# Fitting a minibinder to a charged and hydrophobic site

Charged side chains lie close to aromatic and aliphatic ones at this site on a 4'-phosphopantetheinyl transferase family protein from Labrys. A binder faces a chemical problem here: covering the oily surface also strips water from nearby polar groups, which then need new partners.

Target sequence: MPSTNLAPRPGDGHVHLWLWSLDTSTTDLEACWQSLSPDEGRRAESFRFEKHRKRFVIARGRLRFILADYMGCGAKEIAFGYGEAGKPYSLTQPDAWRLDFNLSHSEESAALAVSAGMELGVDIEHIRPIEEDILPQILSAAEQRQFETLPAAQKSDALLESWTRKEACLKALGTGLQGSPARFEFDLAGRDDDSLLRVDESAGEAAQWQVRTFAAPGPCKGAVAARARGWSLLAMPPAPRP

Starting minibinder, 67 residues: MDELVEELEGSKRYHARKVVERLIDYGIKFMTKEDRKTLKELIQAGDAKAIFKFRNDFFERVAEEKR

The two are predicted to dock like this:
Amino acid sequence: MPSTNLAPRPGDGHVHLWLWSLDTSTTDLEACWQSLSPDEGRRAESFRFEKHRKRFVIARGRLRFILADYMGCGAKEIAFGYGEAGKPYSLTQPDAWRLDFNLSHSEESAALAVSAGMELGVDIEHIRPIEEDILPQILSAAEQRQFETLPAAQKSDALLESWTRKEACLKALGTGLQGSPARFEFDLAGRDDDSLLRVDESAGEAAQWQVRTFAAPGPCKGAVAARARGWSLLAMPPAPRP
Amino acid sequence: MDELVEELEGSKRYHARKVVERLIDYGIKFMTKEDRKTLKELIQAGDAKAIFKFRNDFFERVAEEKR
């Protein structure tokens, strides 16, 4: 180990939130590229557009550098596995605790949530109008009824926020994105972390969950979710450049 | 493959593109040959509503098969 560990283990009840830009210097891009596994390199090469390839390389490279700081190893030494539903997890683990993480990116913005032994999900979405013709694919019947009562000026934002929160919840499941977003029902007028009303029509199940929102450059809406209570987000300083 | 995401590049249907990214990241290994053909056709048509429906139906089927 050439340096001290710069990313201390998340404390009990904390989720570390890392944010970074996917549009960065040529030097940073080269370092991220060199950290990739052969499979990741092949995936990067599959993009037609250079913009998308560069952003993929930065997203995965910075993920590797950040995780490596928690583990005290080289970024290339991180080995990933994938759950039955494709959710990535780290086969490489620190001593004495289990690192759980989830990554989301949207255009030039990336968000990584890291916890100690608590499976979680993160979603980040650029703020853009969302078309109402997809409502039945996102909202439960009860949510659709509430949506109709919202002031017109609030509808686009409410829909995007509900989508973001629901995606974070789906990603937090150990089996990945299985099921409809509608299974996680929110108070669409709610802005607090307890706006999750029902999961699979159960208020009791919803009470086992916690969802925390955050803002990010882009501008973006973000959410972290876990089937656990008593945790909070800790915004981490920008990751050092390699 | 990730090149399918790029079929929607420049589209005002930004959120449908994100749905396709997630299908590729989380679902590709569960897709049948017919699933992939259907998804490709929906992407080429730019049919956001159908892409969202496909995502929901697909992941619901995957969930049922695991039970």

Every structure and binding effect described here is a computational prediction, not a measurement. Each candidate makes several swaps in the parent sequence, the best design so far, and is compared with it. Residues belong to the binder unless marked as the target's.

## 1. D2Q+R17E+F30R

What follows when D2Q+R17E+F30R redistributes charge on helices 1 and 2?

Prediction: Binding is expected to be weaker, and the parent sequence stays. Q2 trades a salt bridge with target R43 for a hydrogen bond to target S46. E17 loses the bridge to target E107, and R30 only grazes target E84, where phenylalanine lay against target E84 and A85. Any of these losses could contribute.

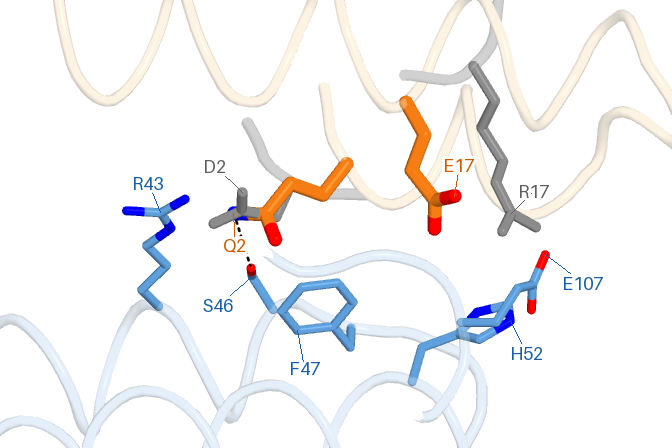
D2Q+R17E, with old side chains gray, new ones orange, and target residues including R43, S46 and E107 blue. In every panel, a dashed line is a polar contact in that particular model; the description keeps to bonds found in a majority of the models.

## 2. Y14W+V19T+Y26F

How does helix 2 take to Y14W+V19T+Y26F?

Prediction: The swaps are expected to reduce affinity and are dropped. W14 reaches target I130 and L160 but gives up tyrosine's hydrogen bond to target S106. T19 scarcely meets target W163, and F26 loses target L177. The larger ring's new contacts apparently cannot compensate.

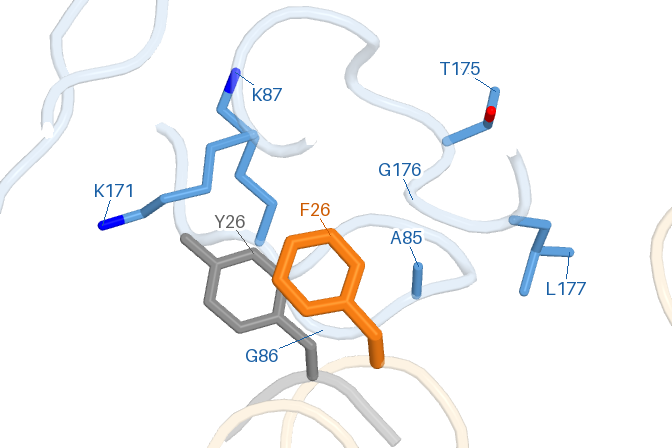
Y26F near target A85, G86, K87 and L177.

## 3. Q44E+A48S+E60K

Does Q44E+A48S+E60K, on helices 3 and 4, alter binding?

Prediction: Computed binding is essentially unchanged, so the parent sequence remains. Position 44 has no lasting target contact, and position 60 only brushes target G179 with either charge. S48 adds a hydrogen bond to target E131, perhaps worth little more than the bonds to water it replaces.

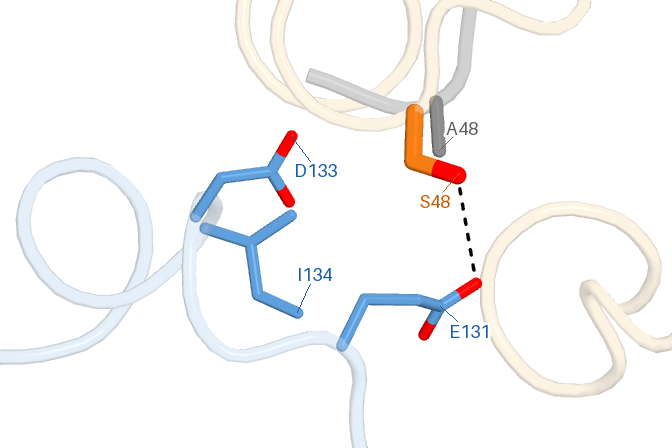
A48S beside target E131, D133 and I134.

## 4. F52I+E60Q+K66Q

What does F52I+E60Q+K66Q do for helix 4?

Prediction: This candidate is expected to be a weaker binder and is set aside. F52 rests against target I134, Q137, I138 and W163, whereas the smaller isoleucine misses target I138 and W163. Q66 loses the salt bridge to target E84, while Q60 stays peripheral. Reduced hydrophobic coverage and lost charge pairing are both plausible causes.

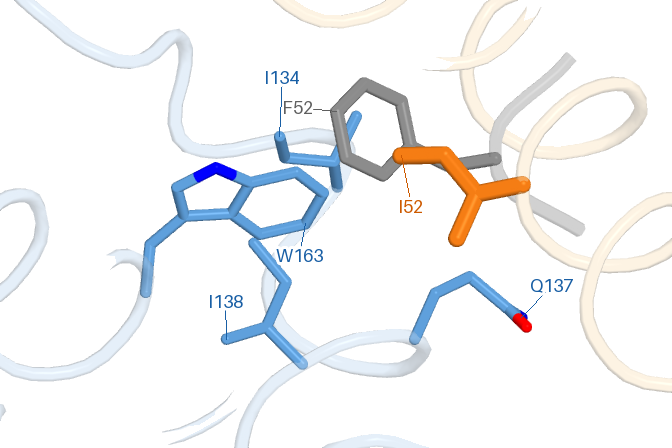
F52I with target I134, Q137, I138 and W163.

## 5. D2V+N56G+K66E

How does the design respond to D2V+N56G+K66E?

Prediction: Predicted binding is much weaker, and the swaps are discarded. The complex cannot be modelled reliably, so only the old contacts offer clues. D2 and K66 pair with target R43 and E84 respectively, and N56 hydrogen-bonds to target Q137. The swaps remove those side chains, and glycine may also loosen helix 4.

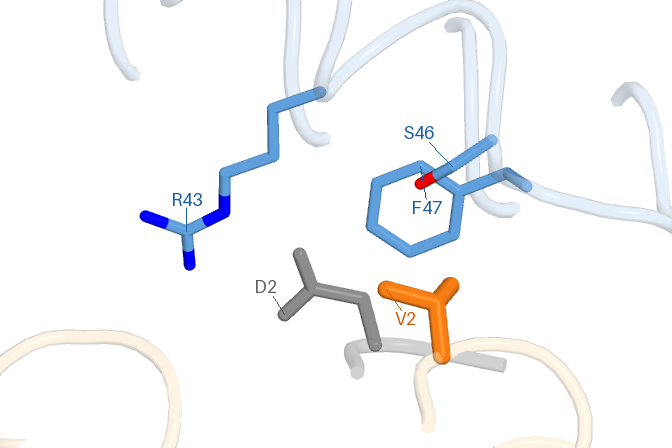
D2V and target R43, S46 and F47.

## 6. K12G+H15Y+R22L

What comes of K12G+H15Y+R22L, in helix 2 and the loop before it?

Prediction: The swaps are expected to enhance affinity greatly, and this becomes the parent sequence. Where histidine met target I130, Y15 nestles among target I134, I138, L159, L160 and W163 and hydrogen-bonds to the target L160 backbone. Tyrosine seems suited to this spot, offering a ring for the oily walls and a polar tip.

L22 gives up salt bridges to target D123, E125 and E167 and lies against target K171 and L177. Flexible G12 may help R13 form its new bridges to target E131 and D133. No swap can be credited alone.

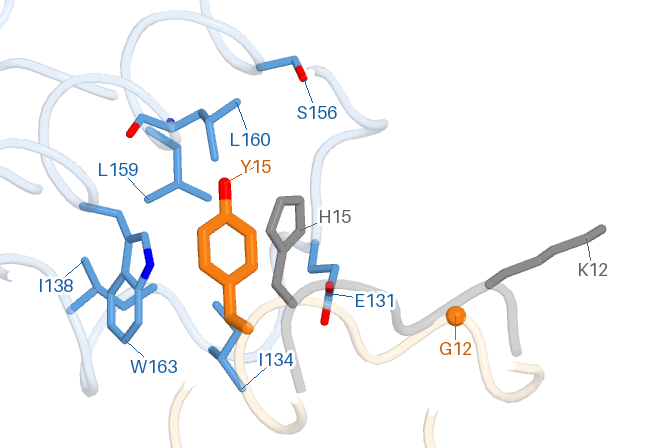
H15Y+K12G with target E131, I134, I138, L160 and W163.

## 7. E7Q+D25Q+R55W

Where does E7Q+D25Q+R55W, which removes charges, take the design?

Prediction: A far weaker binder is expected, so the parent sequence holds. No trustworthy placement on the target emerges. In the parent sequence, D25 pairs with target R43, R55 hydrogen-bonds to the backbone of target L177 and G179, and E7 has no steady partner. Lost polar contacts or tryptophan's bulk could be responsible.

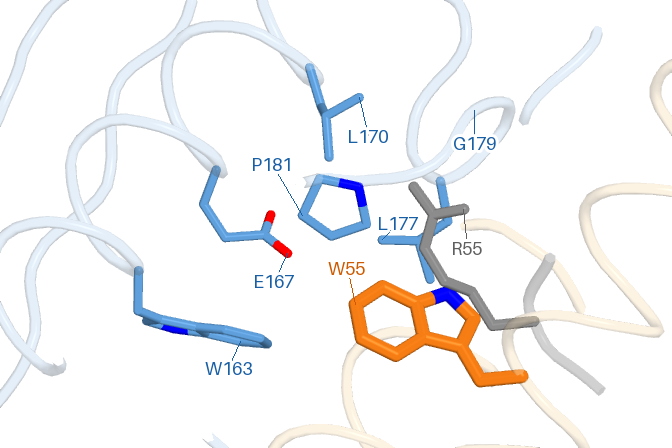
R55W and target E167, L177 and G179.

## 8. Y14E+A48W+F52H

What happens when Y14E+A48W+F52H rearranges the aromatic side chains?

Prediction: Affinity is expected to fall sharply, and the candidate is dropped. Its bound arrangement is uncertain. The swaps remove Y14, which hydrogen-bonds to target S106 and E125, and F52, which covers target I138 and W163. Glutamate might repel target E125, histidine may be too polar for the hydrophobic patch, and W48 could crowd it.

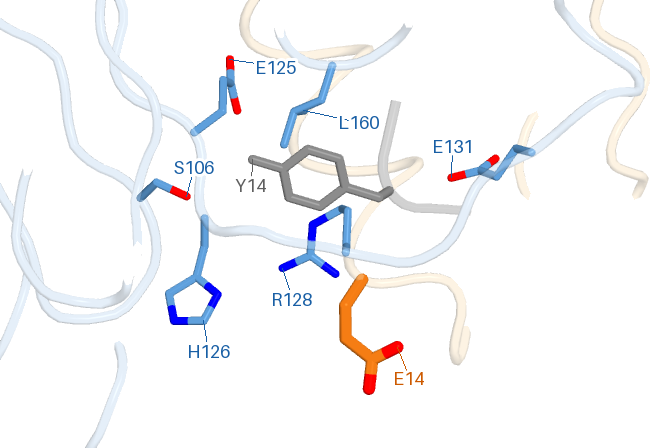
Y14E, laid onto the parent sequence's pose, near target S106, E125 and R128.

## 9. D2P+Y14W+A48L

How does the more hydrophobic set D2P+Y14W+A48L fare?

Prediction: Modelled binding is much weaker, and nothing carries forward. P2 loses the salt bridge to target R43, and L48 finds no lasting contact. W14 reaches target L160 and W163 but sheds tyrosine's hydrogen bonds, while neighbouring Y15 loses target E131 and I138. The larger ring may disturb its neighbour's fit.

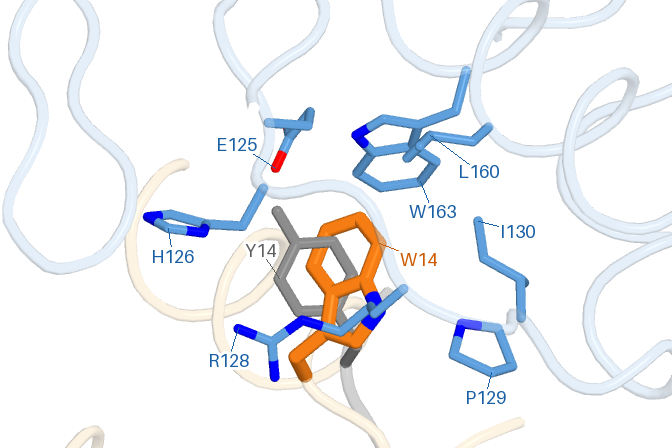
Y14W among target E125, R128, L160 and W163.

## 10. E7R+K18G+L22N

What is the effect of E7R+K18G+L22N?

Prediction: Expected affinity is about the same, and the parent sequence is retained. G18 loses lysine's links to target H105 and E125, and position 7 stays unengaged. N22 keeps contact with target L177 and hydrogen-bonds to target E167, which also gains a salt bridge from R55. Gains and losses may cancel.

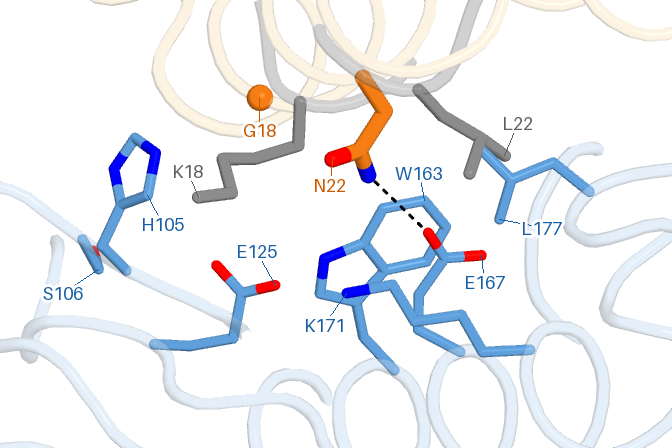
L22N+K18G with target H105, E125, E167 and L177.

## 11. R17L+V19I+R55G

How does R17L+V19I+R55G change the picture?

Prediction: These swaps are expected to reduce affinity greatly and are not kept. The binder shifts on the target. L17 cannot form the salt bridge to target E107, G55 loses the hydrogen bonds to target L177 and G179, and R13 parts from target E131 and D133. I19 meets target L177, seemingly a small return for so much polar anchoring.

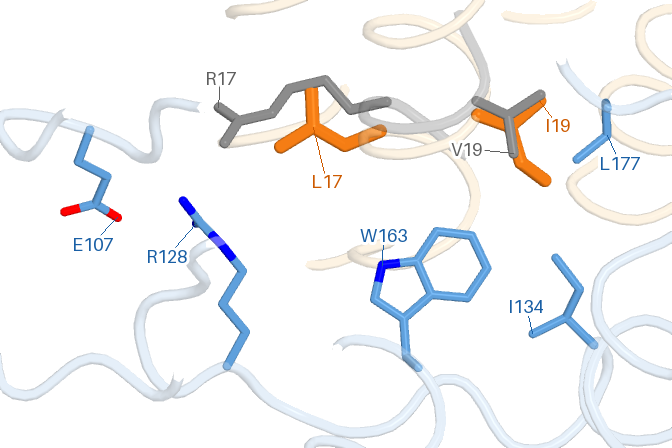
R17L+V19I near target E107, R128, W163 and L177.

## 12. L22I+R55Q+K66Q

What does L22I+R55Q+K66Q bring?

Prediction: Predicted binding is weaker, leaving the parent sequence in place. I22, branched closer to the backbone, loses leucine's contacts with target K171 and L177. Q55 holds no steady contact, while Q66 still touches target E84. Glutamine may lack the reach and charge that arginine supplies at position 55.

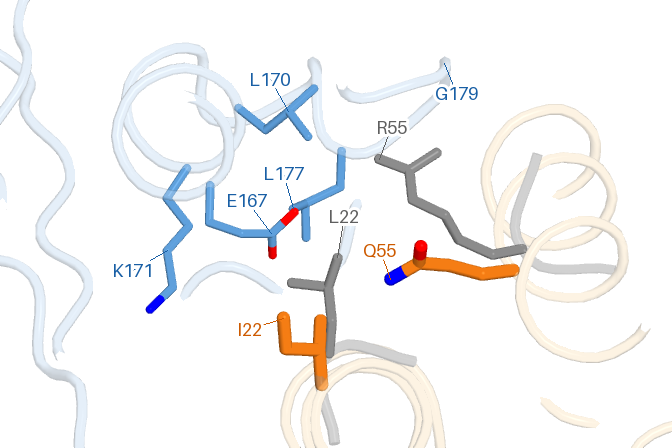
L22I+R55Q with target E167, K171, L177 and G179.

## 13. E3K+Y15M+A63L

How does the target receive E3K+Y15M+A63L?

Prediction: The candidate is expected to be a much weaker binder and is discarded. M15 retains target I134 and W163 but loses target I138, L159 and L160, along with tyrosine's hydrogen bonds. K3 remains marginal and L63 adds contact with target T175, so the emptier pocket around position 15 is the likeliest explanation.

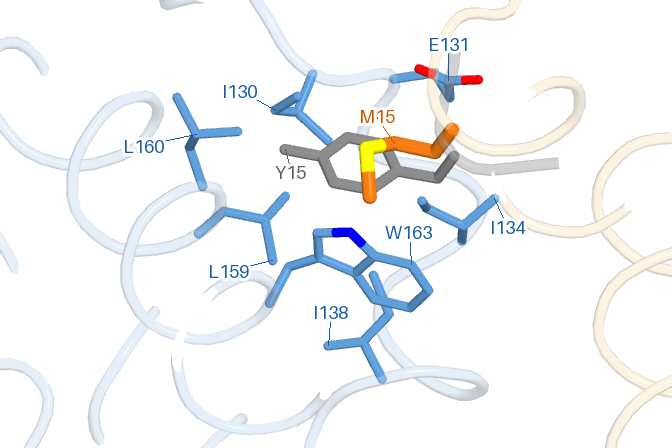
Y15M among target I134, I138, L160 and W163.

## 14. E60K+A63I+K66R

What results from E60K+A63I+K66R, near the binder's C-terminus?

Prediction: Predicted binding is stronger, making this the new parent sequence. Alanine reached only target Q178, while I63 also covers target E84, A85 and T175. R66 hydrogen-bonds to the target E84 backbone, and R67 pairs with that residue's charge. R55 exchanges its backbone partners for target E167. Together these changes appear to outweigh the hydrogen bond to target Q178 lost at position 60.

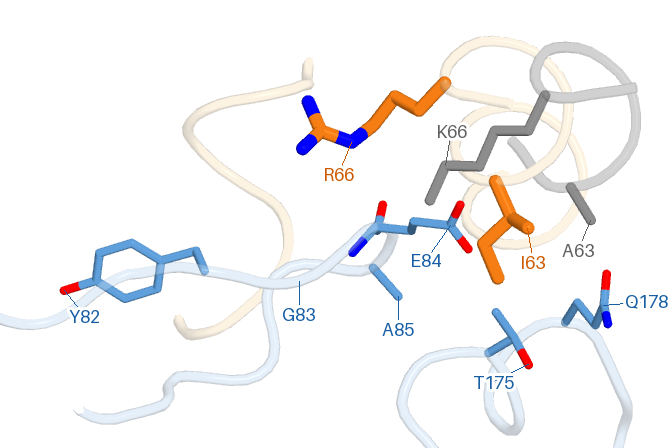
A63I+K66R beside target E84, A85, T175 and Q178.

## 15. Y14R+F30Y+N56S

What should we expect from Y14R+F30Y+N56S?

Prediction: Computed binding is far weaker, and the parent sequence stands. R14 hydrogen-bonds to the target backbone but brings positive charge close to target R128, where tyrosine lay uncharged. Y30 loses phenylalanine's close fit with target A85 and G86. Repulsion and looser packing may outweigh the new hydrogen bond from S56 to target Q178.

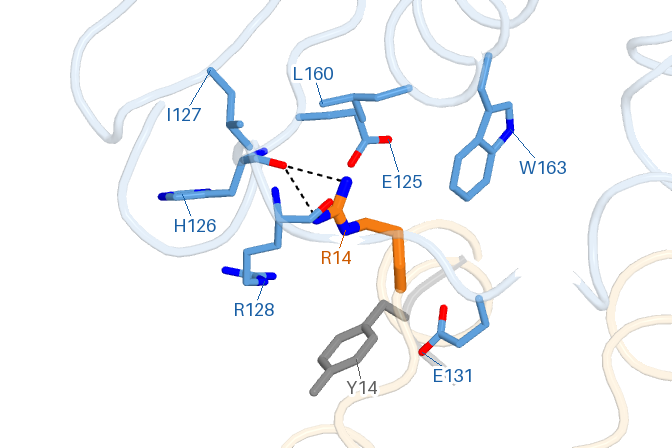
Y14R near target H126, R128 and W163.

## 16. K18S+N56R+R61K

How does K18S+N56R+R61K play out?

Prediction: A large reduction in affinity is expected, so the swaps are dropped. The binder moves, S18 lacks lysine's links to target H105 and E125, and R56 presses against target Q178 and G179. K61 stays unengaged. Candidate 10 tolerates losing K18, so crowding by R56 is a possibility, but the contacts do not settle the cause.

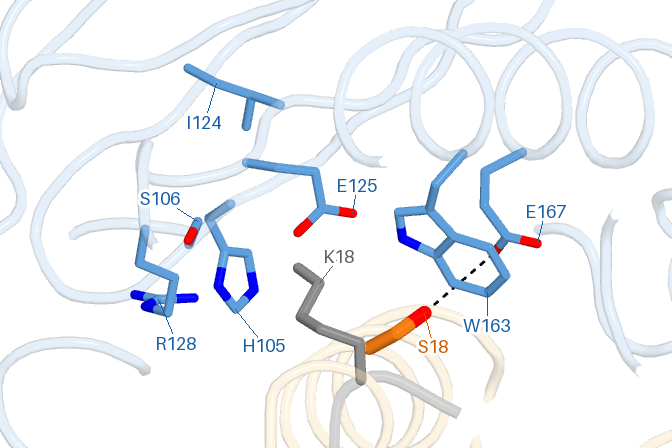
K18S with target H105, E125 and W163.

## What this target wants

The best design is candidate 14, carrying K12G+H15Y+R22L and E60K+A63I+K66R. It is expected to be a much stronger binder than the starting design, and its interface is modelled with confidence.

Final sequence: MDELVEELEGSGRYYARKVVELLIDYGIKFMTKEDRKTLKELIQAGDAKAIFKFRNDFFKRVIEERR

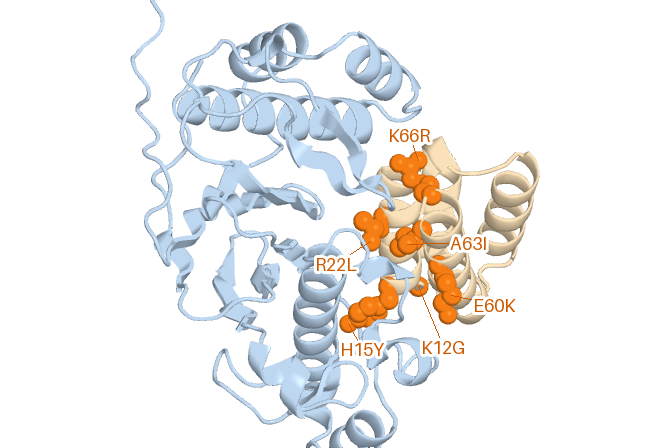
The whole final complex, with the target pale blue, the binder pale orange and side chains that differ from the start as orange spheres.

Because the swaps come in groups, preferences at single positions are inferences. The predictions favor an aromatic centre: Y15 in the pocket around target L160 and W163, F52 over target I134 and I138, and Y14 beside target R128. They also favor hydrophobic support from V19, Y26, F30 and I63, and an uncharged leucine or asparagine at position 22 against target L177.

Around this centre, they favor complementary charges: R13 with target E131 and D133, R17 with target E107, D25 with target R43, R55 with target E167, and R66 and R67 near target E84. D2 supplies hydrogen bonds around target R48 and H52.

The predictions disfavor combinations that replace the central aromatics, even with other rings, that remove D2, R17, R55 or N56, or that take the positive charge from position 66.